# Shaping a minibinder against DOPA 4,5-dioxygenase

Our target was DOPA 4,5-dioxygenase from Pseudomonadota: MKLDPEAIGEFHAHVYYDEASRPRAAALREAIVGRFGEAVRMGRWRDQPVGPHPQAMYQVVFPAALFGEIVPWLMASRDGLDVLVHPSSGLSDLLDHSAGAIWLGRSLSLDLSAFKREAAAD

We began with this 83-residue minibinder: SPFDVNFPGSGKPSEKEMIALRRIHGKLERAVSRIIAKLSKEKRREAHAFLDNFDDAVISGTFSMTVAEVDKLSKELLAYLKQ

This is the structural model for those sequences.
């Protein structure tokens, strides 16, 4: 199964943090809102692990057209925070979070077990 | 607004139901992304608020309503946005 680059309309970024780095994550969040405004959709703070995410994070949703602007900006502005960027392909959550994933900084161990079960049930 | 809904709730959908809900979410997200640039500022805000609320429910794995109700509201939103 392969991702279709023409079908990817949006990407998700996940900014990971912990108790110590939360002030830096807050500063980055404000910078994202200030720079990109209504072009992005900001998710809520998730101070506890949810879904596949192994630690606290917040999500940023952005259109594929913004990819070439926001991704380099995140590379320069993340202030040492680890960031997952993945497509929202509509094809496979497993592929989106594995083969399709880009990591800025360290790659974290995602819990993909639910996505693997979903893929096997298809 | 009829689209000021609260998707997160106390209900914990089954694994099959969550697969269906994530698919409804992804389909709506893609459909909105195709039209978002043509929407009025007010409709864009409504679409984003609806999707933000839906995101929260998907991420938390909790829903206040059934798969069928979520599907119906998602289709109604899209129809409204295209008017």
């Amino acid at each position: 199964m392969k991702l279709d680059p023409e079908a990817i309309g949006e990407f998700h970024a996940h900014v990971y943090y912990d108790e110590a780095s939360r002030p830096r994550a807050a500063a980055l969040r404000e910078a994202i809102v200030g720079r990109f405004g209504e072009a992005v959709r900001m998710g809520r703070w998730r101070d506890q692990p949810v879904g596949p995410h192994p630690q606290a994070m917040y999500q940023v949703v952005f259109p594929a057209a913004l990819f070439g602007e926001i991704v380099p900006w995140l590379m320069a502005s993340r202030d040492g925070l680890d960031v997952l960027v993945h497509p929202s392909s509509g094809l496979s959550d497993l592929l989106d979070h594995s083969a399709g994933a880009i990591w800025l900084g360290r790659s974290l161990s995602l819990d993909l077990s639910a996505f693997k079960r979903e893929a096997a049930a298809d | 607004s009829p689209f000021d809904v609260n998707f997160p709730g106390s209900g914990k959908p089954s694994e099959k139901e969550m697969i269906a809900l994530r698919r409804i979410h992804g389909k709506l997200e893609r459909a909105v992304s195709r039209i978002i640039a043509k929407l009025s500022k007010e409709k864009r805000r409504e679409a984003h608020a609806f999707l933000d609320n839906f995101d929260d429910a998907v991420i938390s794995g909790t829903f206040s309503m059934t798969v069928a109700e979520v599907d119906k509201l998602s289709k109604e939103l899209l129809a409204y946005l295209k008017q």

Let's first look at the site, which was rich in charged residues. The binder's first helix lay against target E10, H12 and G90 and reached toward target R117, E118 and D122. Its second helix presented acidic side chains to target R41, R44 and R46. Nothing here was measured; structures and outcomes alike were computed.

## 1. R44L

Binder R44, on helix 2, only grazed target E38. Judged against the baseline, meaning the best design so far, R44L conferred no real change in predicted binding, so we kept arginine. Leucine grazed the same glutamate, suggesting that this position contributed little in this pose.

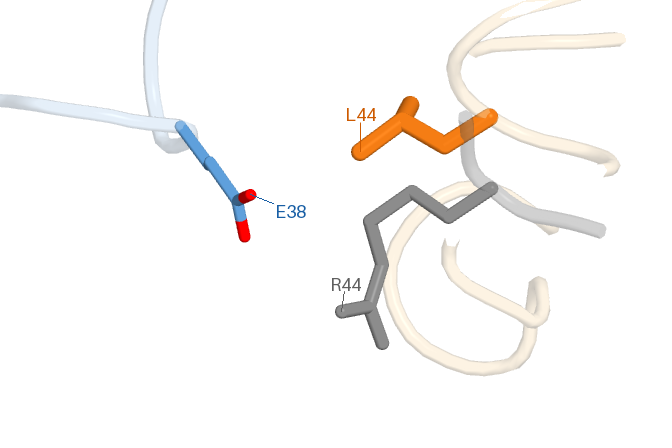
R44L beside target E38, with the old side chain in gray, the new one in orange and the target in blue. These views use one predicted model apiece and draw its polar contacts as dashes; the text follows the consensus of the predictions, so the two can differ.

## 2. E29D

Binder E29, on helix 1, formed a salt bridge with target R41 and hydrogen bonds to target H12 and S88, while resting against the like-charged target E10. From what the model said, E29D likely diminished binding, and we dropped it. No reliable pose emerged, so we could only infer that the shorter aspartate struggled to reach those partners.

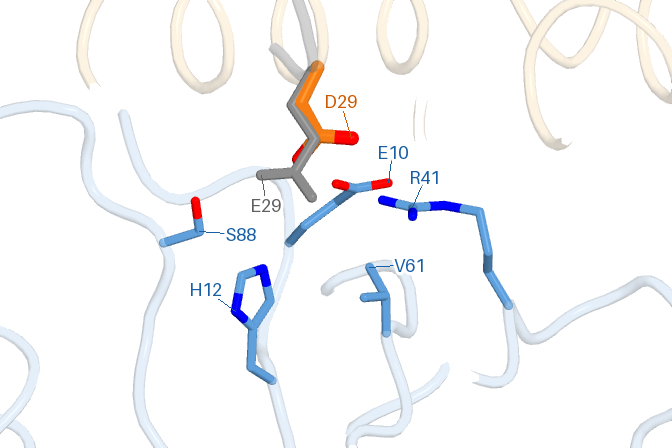
E29D laid onto the earlier pose, with target E10, H12, R41, V61 and S88.

## 3. A37L

Binder A37, on helix 1, had no consistent contact with the target. As a result of A37L, predicted affinity increased sharply, and this design became the baseline. Leucine settled against target P63 and the pose shifted. Binder E29 met target V61, binder R30 and S33 gained contacts with target E10, and binder E15 and I19 left target R117 and E118. The larger hydrophobic side chain probably gave the helix a foothold that alanine could not.

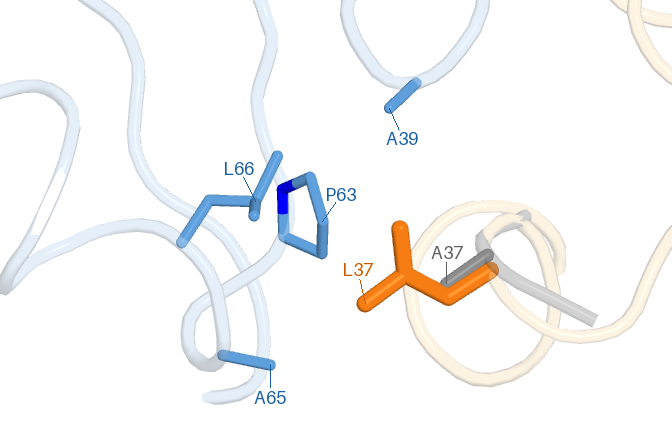
A37L with the old binder laid onto the new pose, near target A39, P63, A65 and L66.

## 4. D55S

Binder D55, on helix 2, formed a salt bridge with target R41. Against the new baseline, D55S conferred greatly diminished binding in the model and was discarded. Serine merely brushed that arginine, presumably lacking both the charge and the reach to hold it.

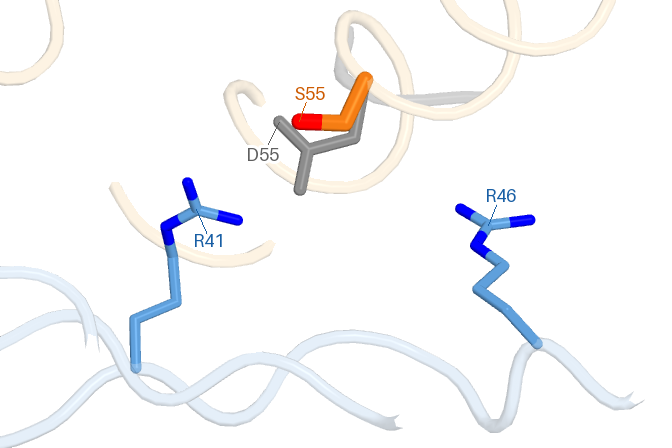
D55S with target R41 and R46.

## 5. R44Y

In the baseline pose, binder R44 now rested against target E38. According to the model, R44Y likely weakened binding substantially, so arginine stayed. Tyrosine instead touched and hydrogen-bonded to target E10, with the binder in a different pose. Leucine had been tolerated here before A37L, so the aromatic ring may have fitted poorly into the shifted interface.

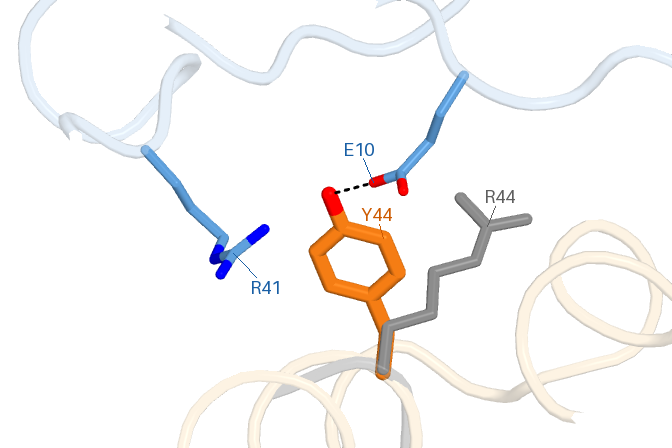
R44Y with the old binder laid onto the new pose, near target E10 and R41.

## 6. R30A

Binder R30, on helix 1, lay across target E10, S88 and G90, with a backbone hydrogen bond to that glutamate. With R30A, computed affinity fell steeply, and we set it aside. Alanine hardly reached target E10, binder H48 lost its hydrogen bond to the backbone of target E38, and the early contacts with target R117, E118 and D122 returned. The long arginine may have been steadying the shifted helix.

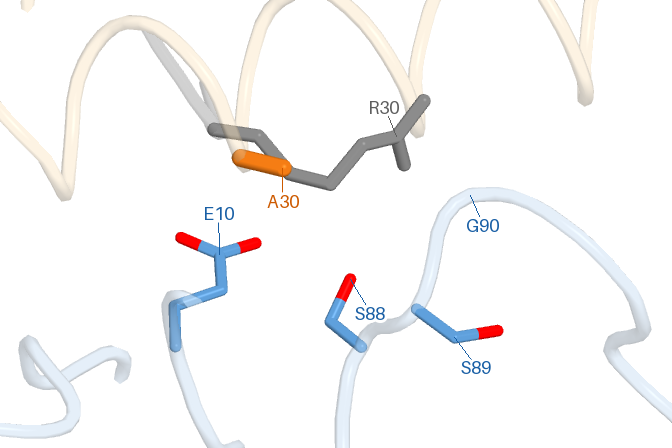
R30A with target E10, S88, S89 and G90.

## 7. D55E

We returned to binder D55, the salt-bridge partner of target R41. Judged against the baseline, D55E conferred improved predicted binding, and we carried it forward with A37L. Glutamate kept the bridge, while binder R34 gained a hydrogen bond to the backbone of target A7 and binder H48 lost its own to target E38. Taken with the serine result, this suggested that the charge mattered and that a longer side chain placed it more comfortably.

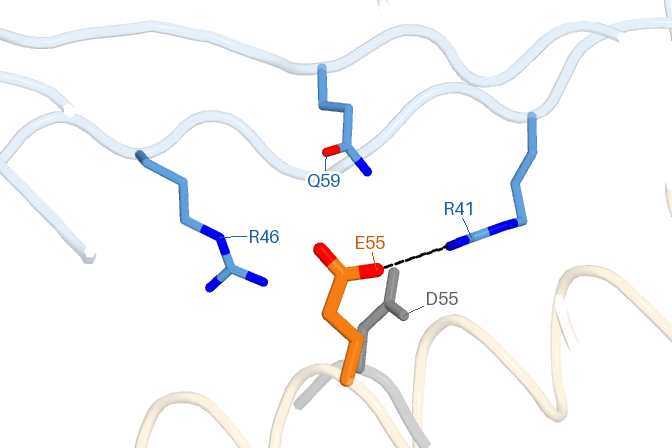
D55E with target R41, R46 and Q59.

## 8. R30L

Binder R30 still lay across target E10, S88 and G90. From what the model said, R30L likely diminished binding a great deal, and the baseline stood. Leucine touched target G9 and E10 but missed the S88–G90 loop, so hydrophobic bulk apparently could not replace arginine's reach and charge.

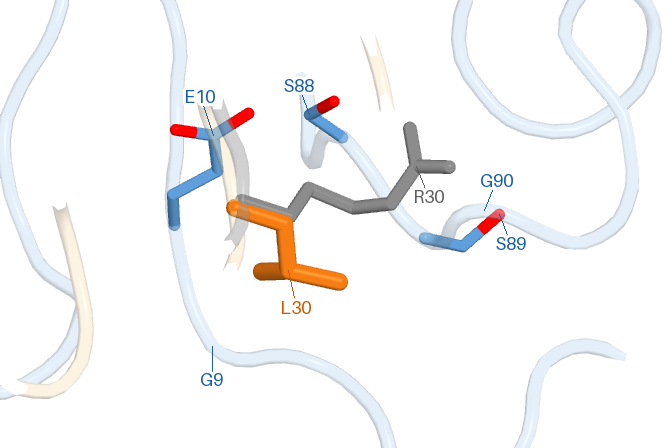
R30L with target G9, E10, S88, S89 and G90.

## 9. R30Q

This design put glutamine in place of binder R30, against the same target E10, S88 and G90. As a result of R30Q, expected affinity decreased sharply, and we kept arginine. Glutamine touched target G9 and E10 and hydrogen-bonded to the backbone of target A7, S88 and S89. However, binder L37 left target P63, and binder R45 no longer leaned on target E38. The new bonds probably could not repay those losses and the missing positive charge.

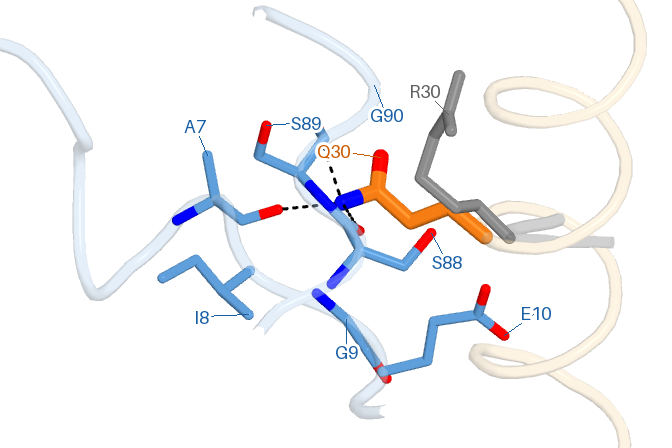
R30Q with target A7 through E10 and S88 through G90.

## 10. R23K

Binder R23, on helix 1, formed a salt bridge with target D122. Compared with the baseline, R23K made no appreciable difference to modelled binding and was not retained. Lysine found no lasting partner, which suggested that this bridge, at the very end of the target chain, was worth little.

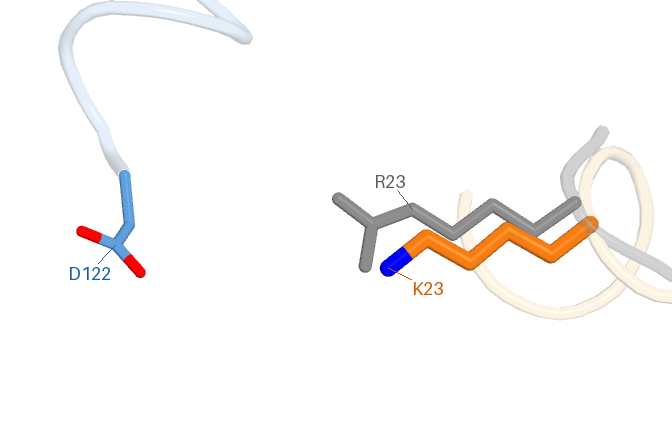
R23K with target D122.

## 11. D52N

Binder D52, on helix 2, also formed a salt bridge with target R41. The model indicated that D52N likely enhanced binding, and the baseline became A37L/D52N/D55E. Asparagine lay against target R41 and hydrogen-bonded both to it and to the backbone of target M42. Among other rearrangements, binder L37, H48 and E55 gained contacts with target A39, E38 and Q59, respectively, while binder R22 lost its bridge to target E118. With binder E29 and E55 already supplying charge, an amide that could both donate and accept hydrogen bonds was perhaps more useful.

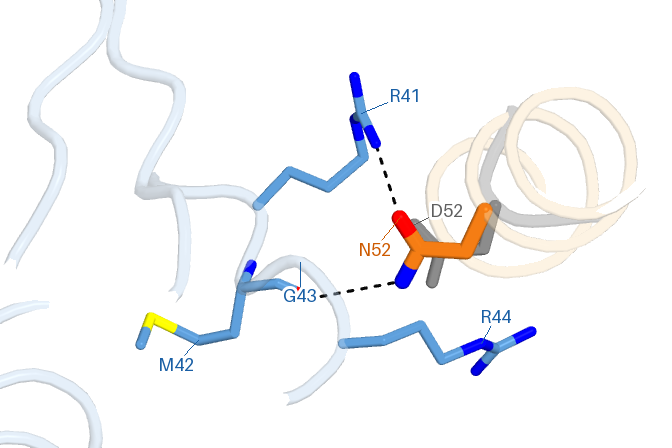
D52N with target R41, M42, G43 and R44.

## 12. S33N

Binder S33, on helix 1, touched and hydrogen-bonded to target E10. After S33N, predicted affinity held, and we stayed with serine. Asparagine made the same contacts, so either small polar residue seemed to serve. Elsewhere, binder N53 gained a hydrogen bond to target R44 as binder H48 lost its bond to target E38.

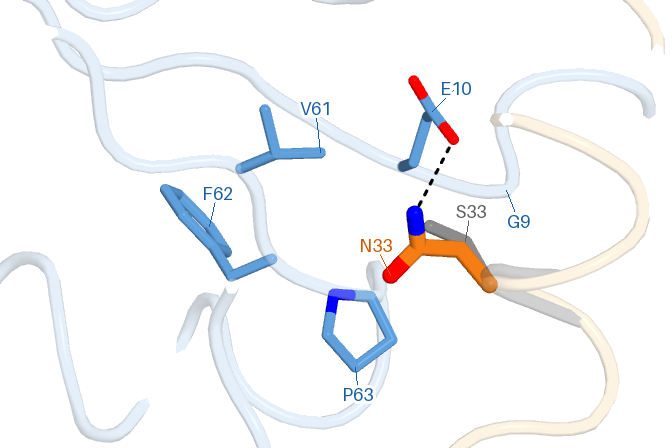
S33N with target G9, E10, V61, F62 and P63.

## 13. N52A

Binder N52 hydrogen-bonded to target R41 and the backbone of target M42. Judged against the baseline, N52A conferred diminished predicted binding and was dropped. Alanine only skimmed target R41 and R44, and binder E55 lost its hydrogen bond to target Q59. The benefit of asparagine thus probably came from its amide contacts, beyond simply removing a charge.

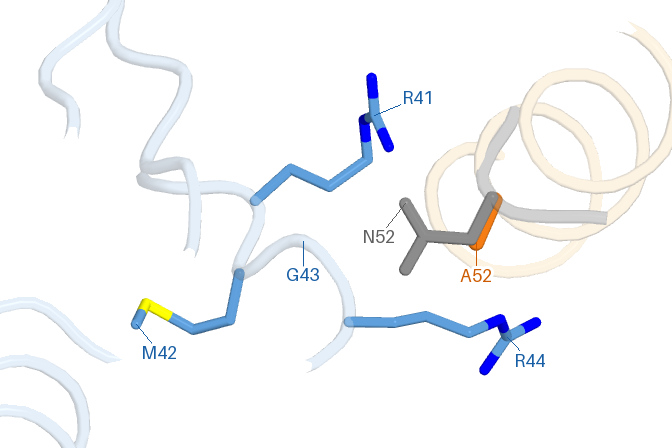
N52A with target R41, M42, G43 and R44.

## 14. R30P

In this baseline, binder R30 rested on target E10 and G90. By the model's account, R30P likely reduced binding, so arginine remained. Proline kept contact with target E10 but not G90; binder R22 regained its bridge to target E118, and binder E55 lost its bond to target Q59. Lost charge and reach were again plausible causes, and proline can also strain a helix.

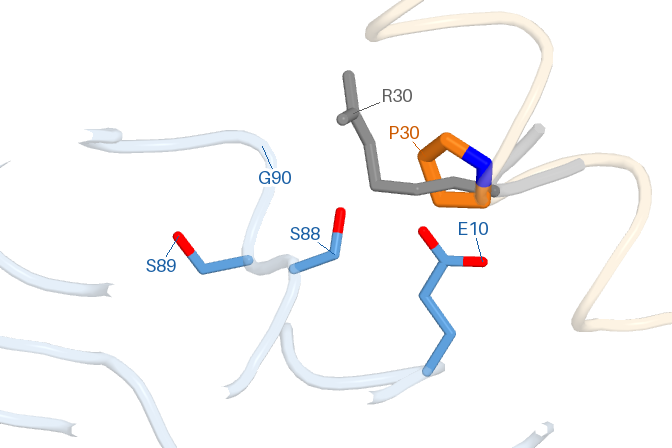
R30P with target E10, S88, S89 and G90.

## 15. E29K

Binder E29 bridged to target R41, hydrogen-bonded to target H12, and sat against target V61 and the like-charged E10. As a result of E29K, computed affinity dropped markedly, and we discarded it. Lysine scarcely touched target E10, H12 or R41, and binder R30, H48 and I59 also lost contacts. Pairing with the target's arginine apparently mattered more than escaping its glutamate.

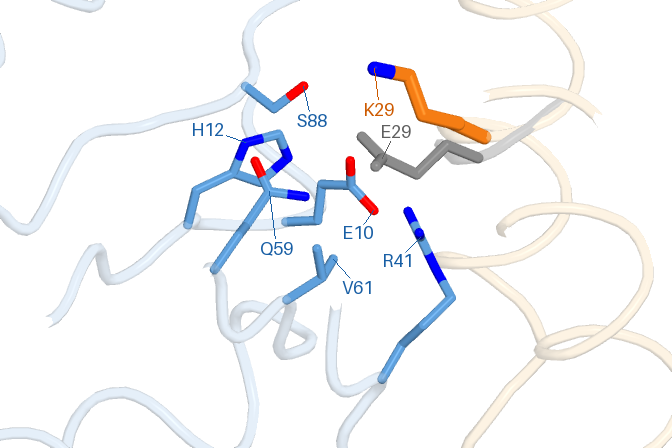
E29K with target E10, H12, R41, Q59, V61 and S88.

## 16. H48N

Binder H48, on helix 2, lay against target E38 and R41 and hydrogen-bonded to the former's backbone. Relative to the baseline, H48N left predicted binding about the same, and histidine stayed. Asparagine kept that bond and added others to the target's E38 side chain and V40 backbone. Losses elsewhere, including the bridge from binder R45 to target E38, may have offset the gains.

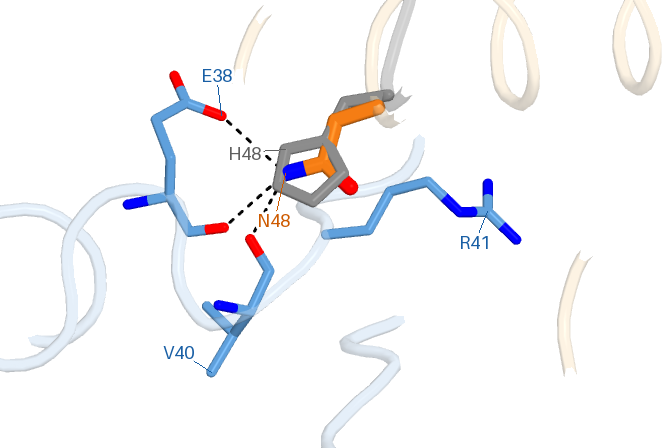
H48N with target E38, V40 and R41.

## 17. I36K

Binder I36, on helix 1, rested against target P63. From what the model said, I36K likely diminished binding, and we set it aside. Lysine moved to target A39 and hydrogen-bonded to its backbone, probably a poor trade for hydrophobic contact with the proline ring.

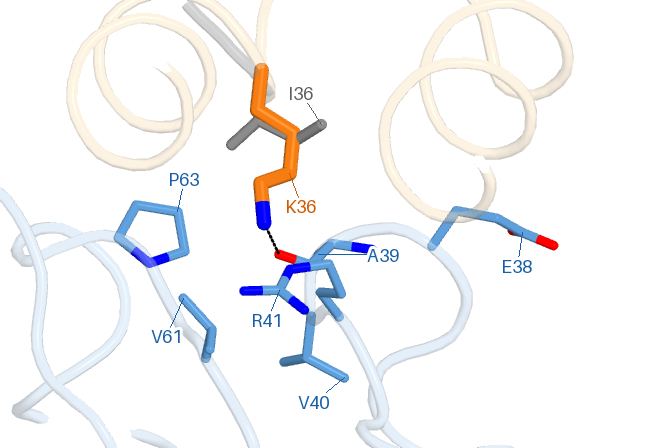
I36K with target E38 through R41, V61 and P63.

## What this target wanted

The best design was A37L/D52N/D55E, with a confidently modelled interface and far better predicted binding than the start: SPFDVNFPGSGKPSEKEMIALRRIHGKLERAVSRIILKLSKEKRREAHAFLNNFEDAVISGTFSMTVAEVDKLSKELLAYLKQ

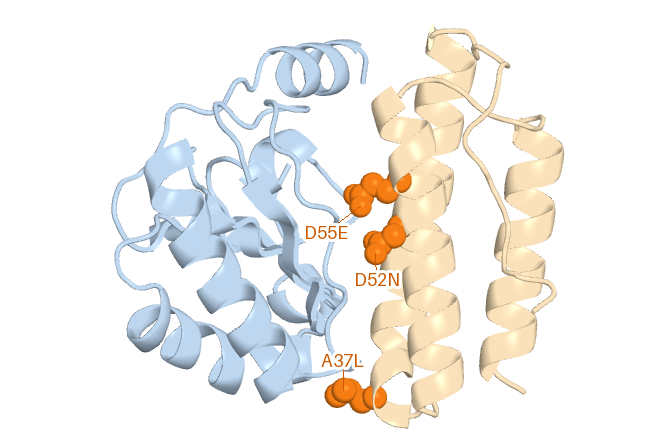
The whole final complex, with the target in pale blue, the binder in pale orange and the side chains that differ from the start as orange spheres.

So what should we take away? Around target R41, the predictions favored glutamates at binder positions 29 and 55 and a hydrogen-bonding asparagine at 52. At target P63, they favored hydrophobic side chains, with isoleucine at binder position 36 and leucine at 37. Between target E10 and G90, they preferred binder R30 to every replacement tried. Binder R45 also paired with target E38, and binder D56 with target R44 and R46, though neither position was varied.

The predictions tolerated similar polar residues at binder positions 23, 33 and 48. They argued against shortening the acid or reversing its charge at 29, replacing the arginine at 30, putting lysine at 36 or tyrosine at 44, and trimming 52 or 55 to a small side chain.